Target, a surface-adhesin E family protein from an unclassified Burkholderia: MKRLFAPVLVSMVLVGTAHSANWQELTRGDHVRLLVDLGSMKFDSAGFVRAWVKWEYDSPQTWTENIRYKTKVVQYNIDCRGGRFDNPAGYIYRSDGTVATSWDLPSPMKSIVPDSVADVVTTGLCAGSR

Starting binder, a nanobody: QVQLQESGGGLVQAGGSLRLSCAASGNIDSILWTGWYRQAPGKEREFVAGILLGIVTNYADSVKGRFTISRDNAKNTVYLQMNSLKPEDTAVYYCAVVLRPTLRNGRVYRYWGQGTQVTVSS

The predicted pose of the binder on its target:
């Protein structure tokens, strides 16, 4: 896992105000659940999927450089047939809901590592394309 | 385990309509995705339409605008409304479900119905 603009504050308003987010649980583990925003999710017939996925932890986690967070929201751009993905954008939120860090940096797609979190996410979101 | 029962297939003239049903029973709270696939003789099975978490729909280009997938949560049933049917829609139609994967192993469990024949005459 891993999240512009300066200042970052402007981007946050647009995620939730242009349309209603519709967070639905995709899967969970012992201390975390993963949700997908069905409100902004996109598919195409070539097997590409774009979606925002949220990690909700039950206790604070450490991000790079000792940033503490409890919520992570990451965009997935998935080539379901090619078995590749990237995370072109993301937001890391502190327990109080403020943005601790973010990114908006498209990168070349990478292979899905078996048994990784990416494998679980992409397997679930790609069910109709495989 | 999930069990699927398809119904609603049959013979129809071109331009006609049919509604397929896929009734699910068993561990239905774990269903992530329900989809319709079809297979014509001598061809590979192809995706037709699907619904994610009962909400987000997706369609193959060949059926977009003519077919509608929907879910009745009270009956645990997914429907495929097929309008403006063409002879090239002739196939066995299969319902499939995918269960939510877990974070522990990532395995995807998929269950198939036995299929229902749709025949569109010209």
């Amino acid at each position: 896992m891993k999240r512009l603009f300066a200042p970052v504050l402007v981007s946050m308003v647009l995620v939730g105000t242009a349309h209603s987010a519709n967070w639905q649980e995709l899967t969970r583990g012992d201390h975390v659940r993963l949700l997908v925003d069905l409100g902004s999710m996109k598919f195409d017939s070539a097997g590409f999927v774009r979606a925002w996925v949220k990690w909700e932890y039950d206790s604070p986690q450490t991000w790079t450089e000792n940033i503490r967070y409890k919520t992570k929201v990451v965009q997935y751009n998935i080539d379901c047939r090619g078995g590749r993905f990237d995370n072109p954008a993301g937001y890391i939120y502190r327990s109080d809901g403020t943005v601790a860090t973010s990114w908006d940096l498209p990168s070349p797609m990478k292979s899905i590592v078996p048994d990784s979190v990416a494998d679980v996410v992409t397997t679930g979101l790609c069910a109709g394309s495989r | 385990q999930v069990q699927l029962q398809e119904s609603g297939g049959g013979l129809v003239q071109a331009g006609g309509s049919l509604r397929l049903s896929c009734a699910a029973s068993g561990n239905i709270d774990s269903i992530l995705w329900t989809g319709w696939y079809r297979q014509a003789p001598g061809k590979e099975r192809e995706f037709v339409a699907g619904i994610l978490l009962g909400i987000v729909t997706n369609y193959a280009d060949s059926v977009k605008g003519r077919f509608t997938i929907s879910r009745d949560n009270a009956k645990n049933t997914v429907y495929l409304q097929m309008n403006s049917l063409k002879p090239e829609d002739t196939a066995v139609y299969y319902c499939a479900v995918v269960l939510r994967p877990t974070l522990r192993n990532g395995r995807v469990y998929r269950y198939w119905g036995q299929g229902t024949q749709v025949t569109v005459s010209s």

The site spans the target's strand residues Q24 to R28, the nearby L38, M41 and F43, and a helical stretch from D119 to G128. The binder's CDR1 lies against target L26 and the end of the helix, its CDR2 covers the patch from L38 to F43, and its CDR3 reaches both strand and helix. Residues are numbered sequentially along each chain, not by an antibody scheme.

All the structures and binding effects here, however plausible, are computed predictions and not measurements. Each trial makes one or more swaps in the parent, meaning the best binder so far.

Trial 1. Does W33R favour or disfavour predicted binding to the target?

Result: It does neither, and the parent stays. In CDR1, W33 rests on target A127 and G128. Arginine keeps only A127, while the binder's framework F47 takes up G128 and its I55 leaves target Q24. A large aromatic ring seems dispensable here, perhaps because arginine's long stem can also lie against the helix.

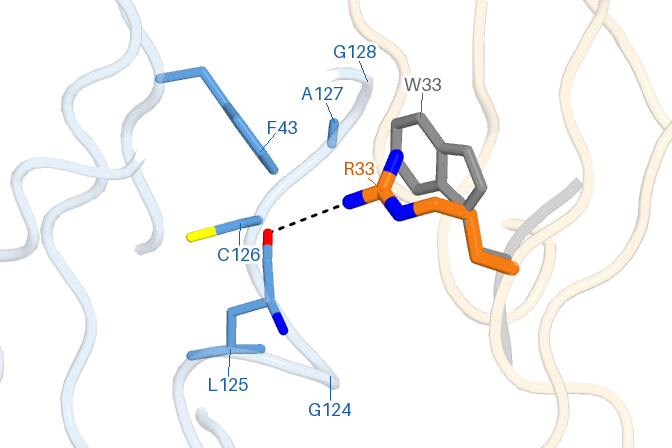
W33R near target A127 and G128, with the old side chain gray, the new one orange and target residues blue. Each close-up shows one of several predicted models, with close polar atoms joined by dashes; only those that persist from model to model count as bonds in the text.

Trial 2. How would you characterise the predicted outcome of T102S/G106H?

Result: Improved binding, and the pair becomes the parent. Both swaps are in CDR3. Position 102 only grazes target T27 and V120, whether threonine or serine. G106 hardly reaches target V120 and T123, whereas histidine settles against D115, S116 and V117. That added surface is a plausible source of the gain, though neither swap is tested alone.

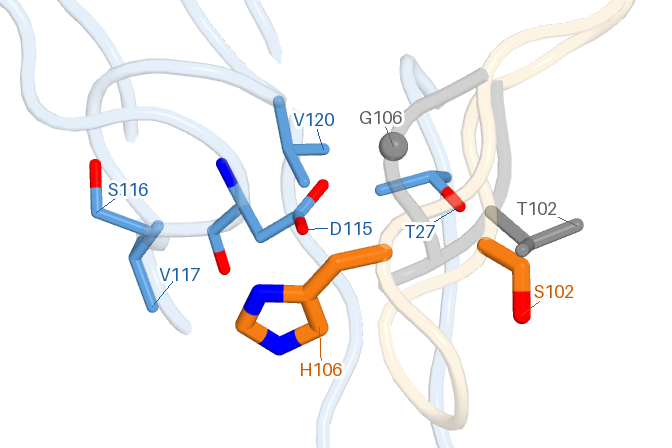
T102S/G106H with target T27, D115, S116, V117 and V120.

Trial 3. If L32I/L103Q were made, would predicted binding suffer?

Result: Yes, severely, and both swaps are dropped. In the parent, L32 of CDR1 touches target L26 and G124, and L103 of CDR3 lies across target T27, R28, G29 and L34. The variant has no reliable modelled placement, so its contacts cannot be read. Isoleucine branches closer to the backbone and glutamine puts a polar amide where a hydrophobic group sat, so either could be responsible.

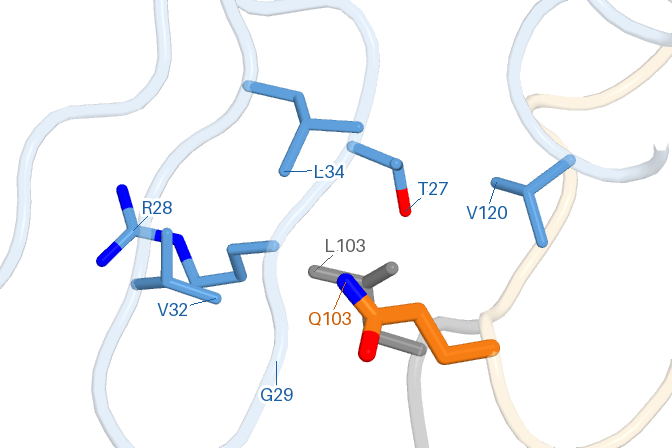
L103Q with target T27, R28, G29, V32, L34 and V120.

Trial 4. Is L53I/R104L expected to favour or disfavour binding?

Result: It disfavours binding, and the parent stays. In CDR2, isoleucine 53 keeps leucine's contact with target L38 and adds Q24. In CDR3, R104 forms a salt bridge with target D30, which the uncharged leucine only brushes. Losing the charge pair may be the cost, but the altered shape at 53 cannot be excluded.

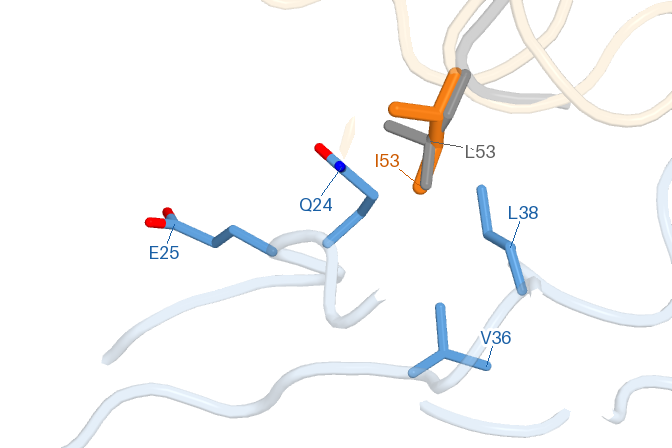
L53I with target Q24, E25, V36 and L38.

Trial 5. What is the predicted binding outcome of R100L/P101F?

Result: Greatly impaired binding, so neither swap is kept. These CDR3 residues hold the target's strand in the parent: R100 hydrogen-bonds to the backbone of E25, while P101 bonds through its own backbone to T27 and sits against V120. No trustworthy complex emerges for the variant. Leucine's side chain cannot hydrogen-bond, and phenylalanine is bulkier than proline and lacks its backbone constraint, so both are suspects.

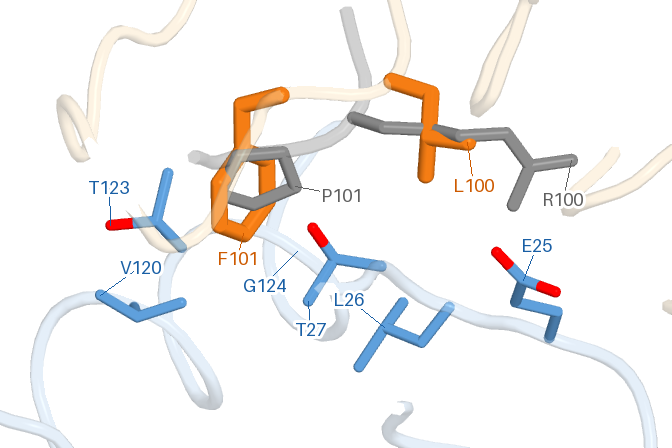
R100L/P101F with target E25, L26, T27, V120, T123 and G124.

Trial 6. Would modelled binding suffer if V108E were made?

Result: No, it would improve greatly, and this is the new parent. V108 in CDR3 leans on target T123, whereas glutamate reaches target R130 and forms a salt bridge. Binder P101 gains contact with T123, and binder R110 bonds to the backbone of target A127. The swap acts alone, and the new charge pair is the likeliest explanation. The gain comes even though binder L103 leaves target G29 and binder R104 loses its bridge to D30, so that bridge appears inessential.

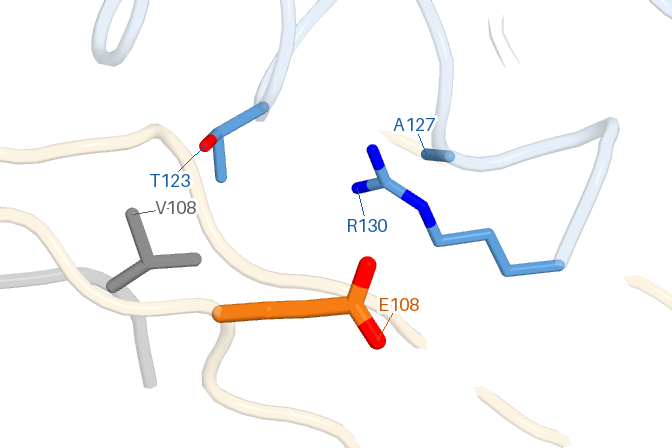
V108E with target T123, A127 and R130.

Trial 7. Does T57I/R107T favour or disfavour binding in the prediction?

Result: It disfavours binding and is set aside. Position 57 in CDR2 only skims target F43 before and after, and position 107 in CDR3 has no lasting contact with the target in either form. Binder R104 even regains its salt bridge with target D30. The contacts do not explain this loss.

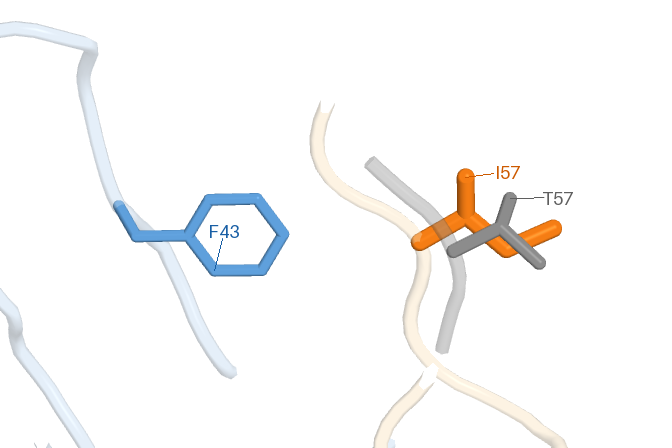
T57I beside target F43.

Trial 8. How is binding predicted to respond to I55G/H106A?

Result: Essentially unchanged binding, and the parent stays. Glycine gives up the hold of CDR2's I55 on target Q24 and L38, though binder L52 now meets L38. In this parent, H106 hydrogen-bonds to target D115 and D119. Alanine loses those bonds but still touches D119 and V120, and its backbone bonds to target T123. Binder R100 also loses a bond to the backbone of target L26, and P101 leaves T123. Either both large side chains are dispensable or the effects cancel.

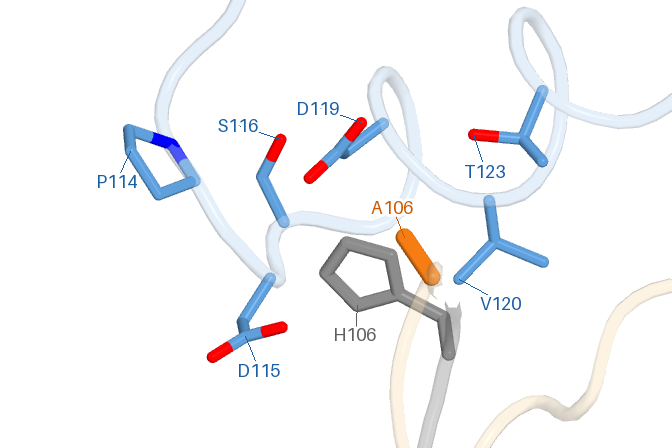
H106A with target D115, D119, V120 and T123.

Trial 9. If T57S/L103F were made, would binding be expected to suffer?

Result: No, it would hold steady, and the parent is retained. Serine 57 is as marginal to target F43 as threonine. Phenylalanine 103 keeps target R28, L34 and V120 and trades T27 for G29 and V32, while binder L52 picks up target L38. This part of the target seems to accept a larger hydrophobic group without rewarding it.

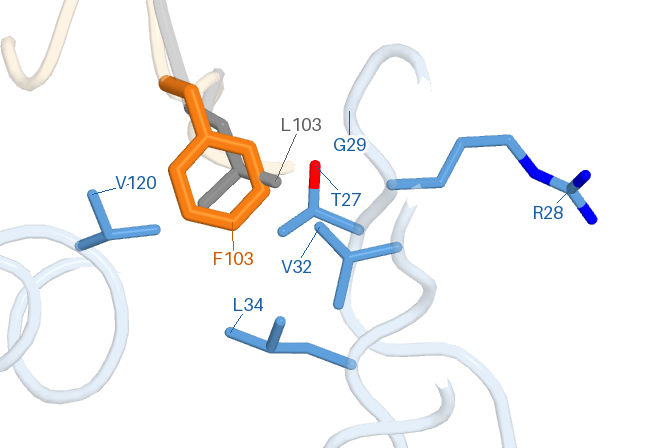
L103F with target T27, R28, G29, V32, L34 and V120.

Trial 10. Does I55V/E108L favour or disfavour computed binding?

Result: It strongly disfavours binding and is dropped. The shorter valine 55 keeps target L38 but loses Q24. Leucine 108 gives up the salt bridge with target R130 and rests on T123, much as the original valine did. Binder P101 also leaves T123, and H106 no longer lies against target D119. Since trial 8 tolerates even glycine at 55, the missing negative charge is the likelier cause.

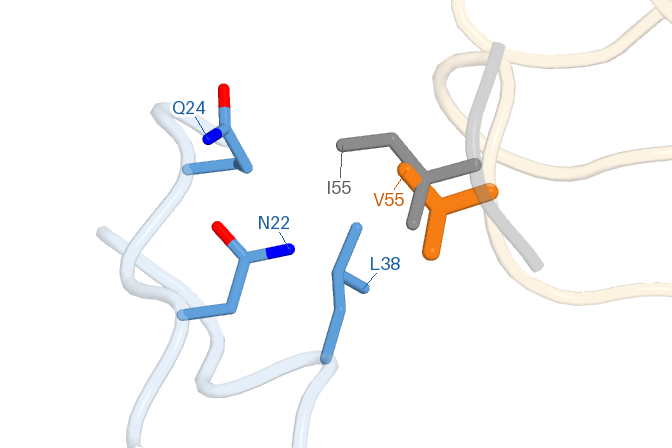
I55V with target N22, Q24 and L38.

Trial 11. How would you describe the predicted outcome of L52Y/H106A?

Result: Improved binding, and both swaps pass into the new parent. L52 in CDR2 touches target M41. Tyrosine extends this to L38 and L125 and hydrogen-bonds to the backbone of G124, linking the hydrophobic patch to the helix. Alanine 106 behaves as in trial 8, with the same losses at binder R100 and P101, and framework Y37 loses a bond to the backbone of target R130. H106A brings no gain in its earlier pairing, which points to tyrosine without proving it.

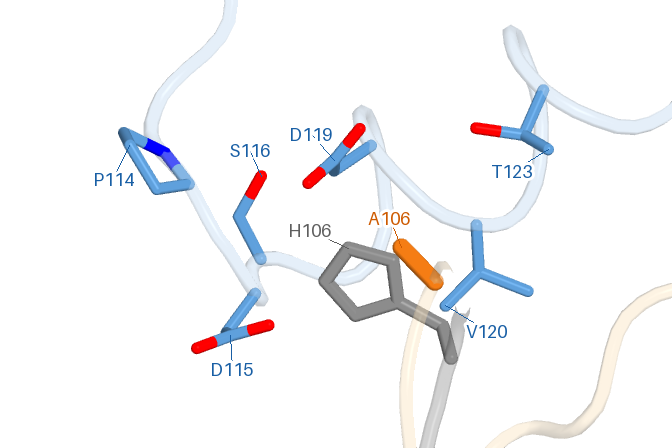
H106A with target D115, D119, V120 and T123.

Trial 12. If P101G were made, would predicted binding suffer?

Result: Yes, badly, and proline stays. Glycine preserves the backbone hydrogen bond to target T27 but loses the ring's contacts with target L26, V120 and G124, so that bond alone is not enough. Proline probably both fills the space between strand and helix and stiffens CDR3, which would also fit the outcome with phenylalanine in trial 5.

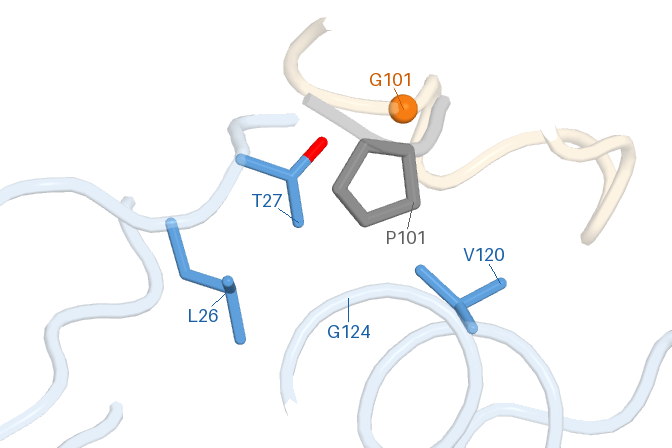
P101G with target L26, T27, V120 and G124.

Trial 13. Is I55V/A106G predicted to favour or disfavour binding?

Result: It does neither, so the parent stands. Valine 55 again loses target Q24 and keeps L38. Glycine 106 drops the contacts with target D119 and V120 but retains the backbone bond to T123, and binder R100 comes to rest on target L26. Both side chains look minor in this parent, which strengthens the case against E108L in trial 10.

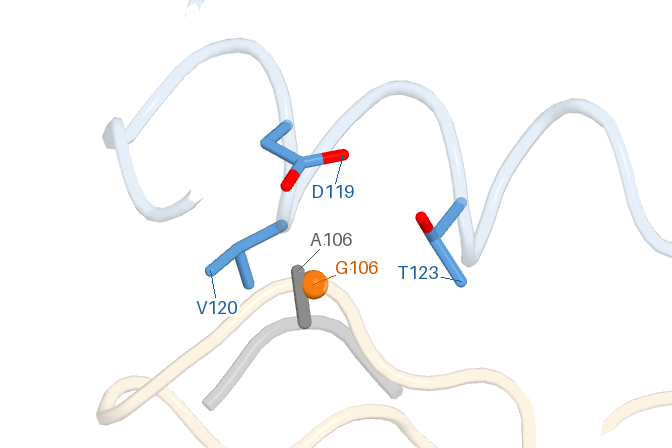
A106G with target D119, V120 and T123.

Trial 14. What binding outcome is predicted for V56A/S102I?

Result: Improved binding, and the pair is carried forward. Though smaller than valine, alanine 56 in CDR2 keeps target L38 and F43 and adds M41. Position 102 still only grazes target T27 and V120. In the binder's framework, Y37 now lies against target R130 and bonds to its backbone, and F47 meets target G128. A smaller residue at 56 may let the binder sit closer, but an indirect effect of isoleucine 102 is also possible.

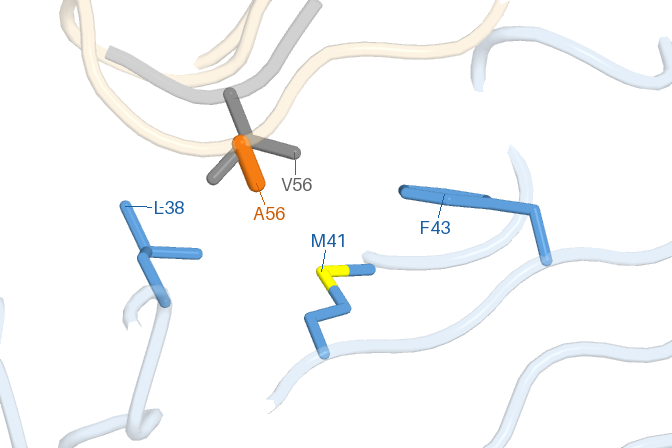
V56A with target L38, M41 and F43.

Trial 15. Would computed binding suffer if Y52L/A56S were made?

Result: Yes, it would, and the parent stays. Y52 by now spans target L38, M41, F43, G124 and L125, with hydrogen bonds to the backbone of G124, L125 and A127. Leucine keeps only L38 and M41, and the polar serine 56 keeps only L38. Binder F47, I55 and R100 also lose target G128, N22 and L26 respectively. Both swaps thin the cover of the hydrophobic patch, so they may share the cost.

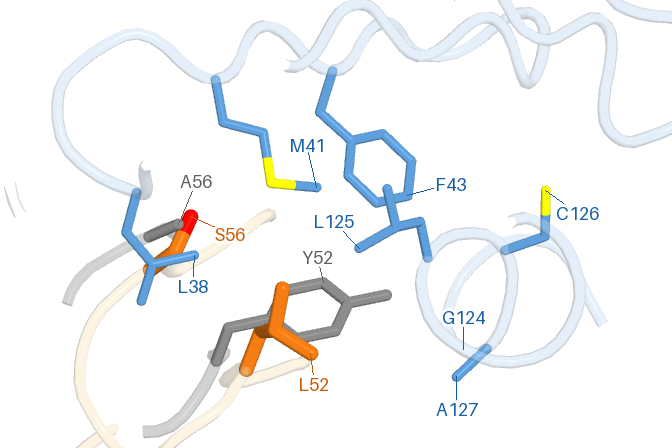
Y52L/A56S with target L38, M41, F43, G124, L125 and A127.

Trial 16. Does Y52Q favour or disfavour predicted binding?

Result: It strongly disfavours binding and is not kept. Glutamine still touches target L38 and bonds to the backbone of G124, but loses tyrosine's other contacts. Binder A56 slips off target M41 and F43, and R100 off L26, and a hydrogen bond gained between binder D61 and target S45 does not compensate. This lone swap shows that tyrosine matters in the model, probably because it supplies both a broad hydrophobic ring and a hydroxyl. Leucine offers only hydrophobic bulk, and glutamine mainly hydrogen bonding.

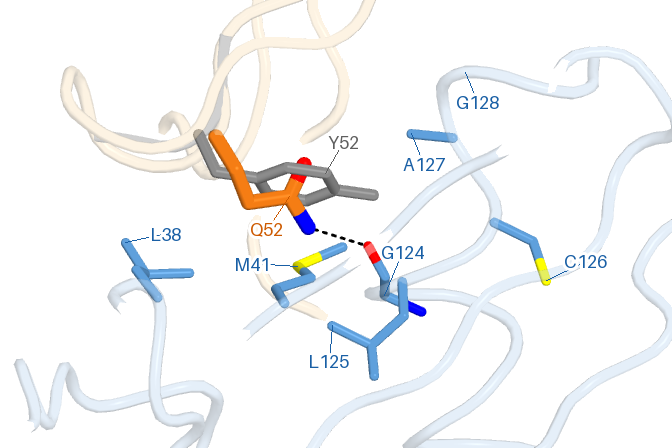
Y52Q with target L38, M41, G124, L125 and A127.

The best design overall is that of trial 14, which differs from the start by L52Y/V56A/T102I/G106A/V108E. It is predicted to bind far better than the starting nanobody, and its interface is modelled with confidence.

Final binder: QVQLQESGGGLVQAGGSLRLSCAASGNIDSILWTGWYRQAPGKEREFVAGIYLGIATNYADSVKGRFTISRDNAKNTVYLQMNSLKPEDTAVYYCAVVLRPILRNAREYRYWGQGTQVTVSS

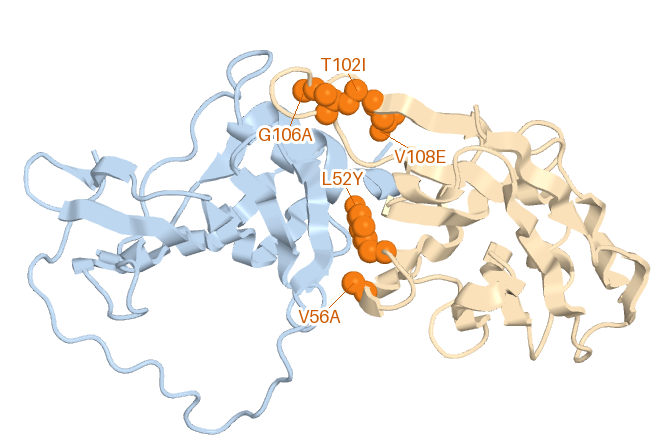
The whole final complex, with the target pale blue, the binder pale orange and the side chains that differ from the start as orange spheres.

For this target, the predictions favour a binder built on positions 52, 101 and 108. They favour tyrosine at 52, covering target L38, M41 and F43 while bonding to the helix backbone; proline at 101, set between target L26 and V120; and a negative charge at 108, facing target R130. With less certainty, since the swaps come in pairs, they favour a small nonpolar residue at 56, a hydrophobic one at 103, and keeping L32 and R100. Binder positions 33, 55 and 106 appear more forgiving.

The predictions argue against glutamine at 52, glycine at 101 and a hydrophobic replacement for E108, and against the pairs L32I/L103Q and R100L/P101F. Y52L/A56S, L53I/R104L and T57I/R107T also lower predicted binding, the last a reminder that residues with little target contact are not necessarily free to change.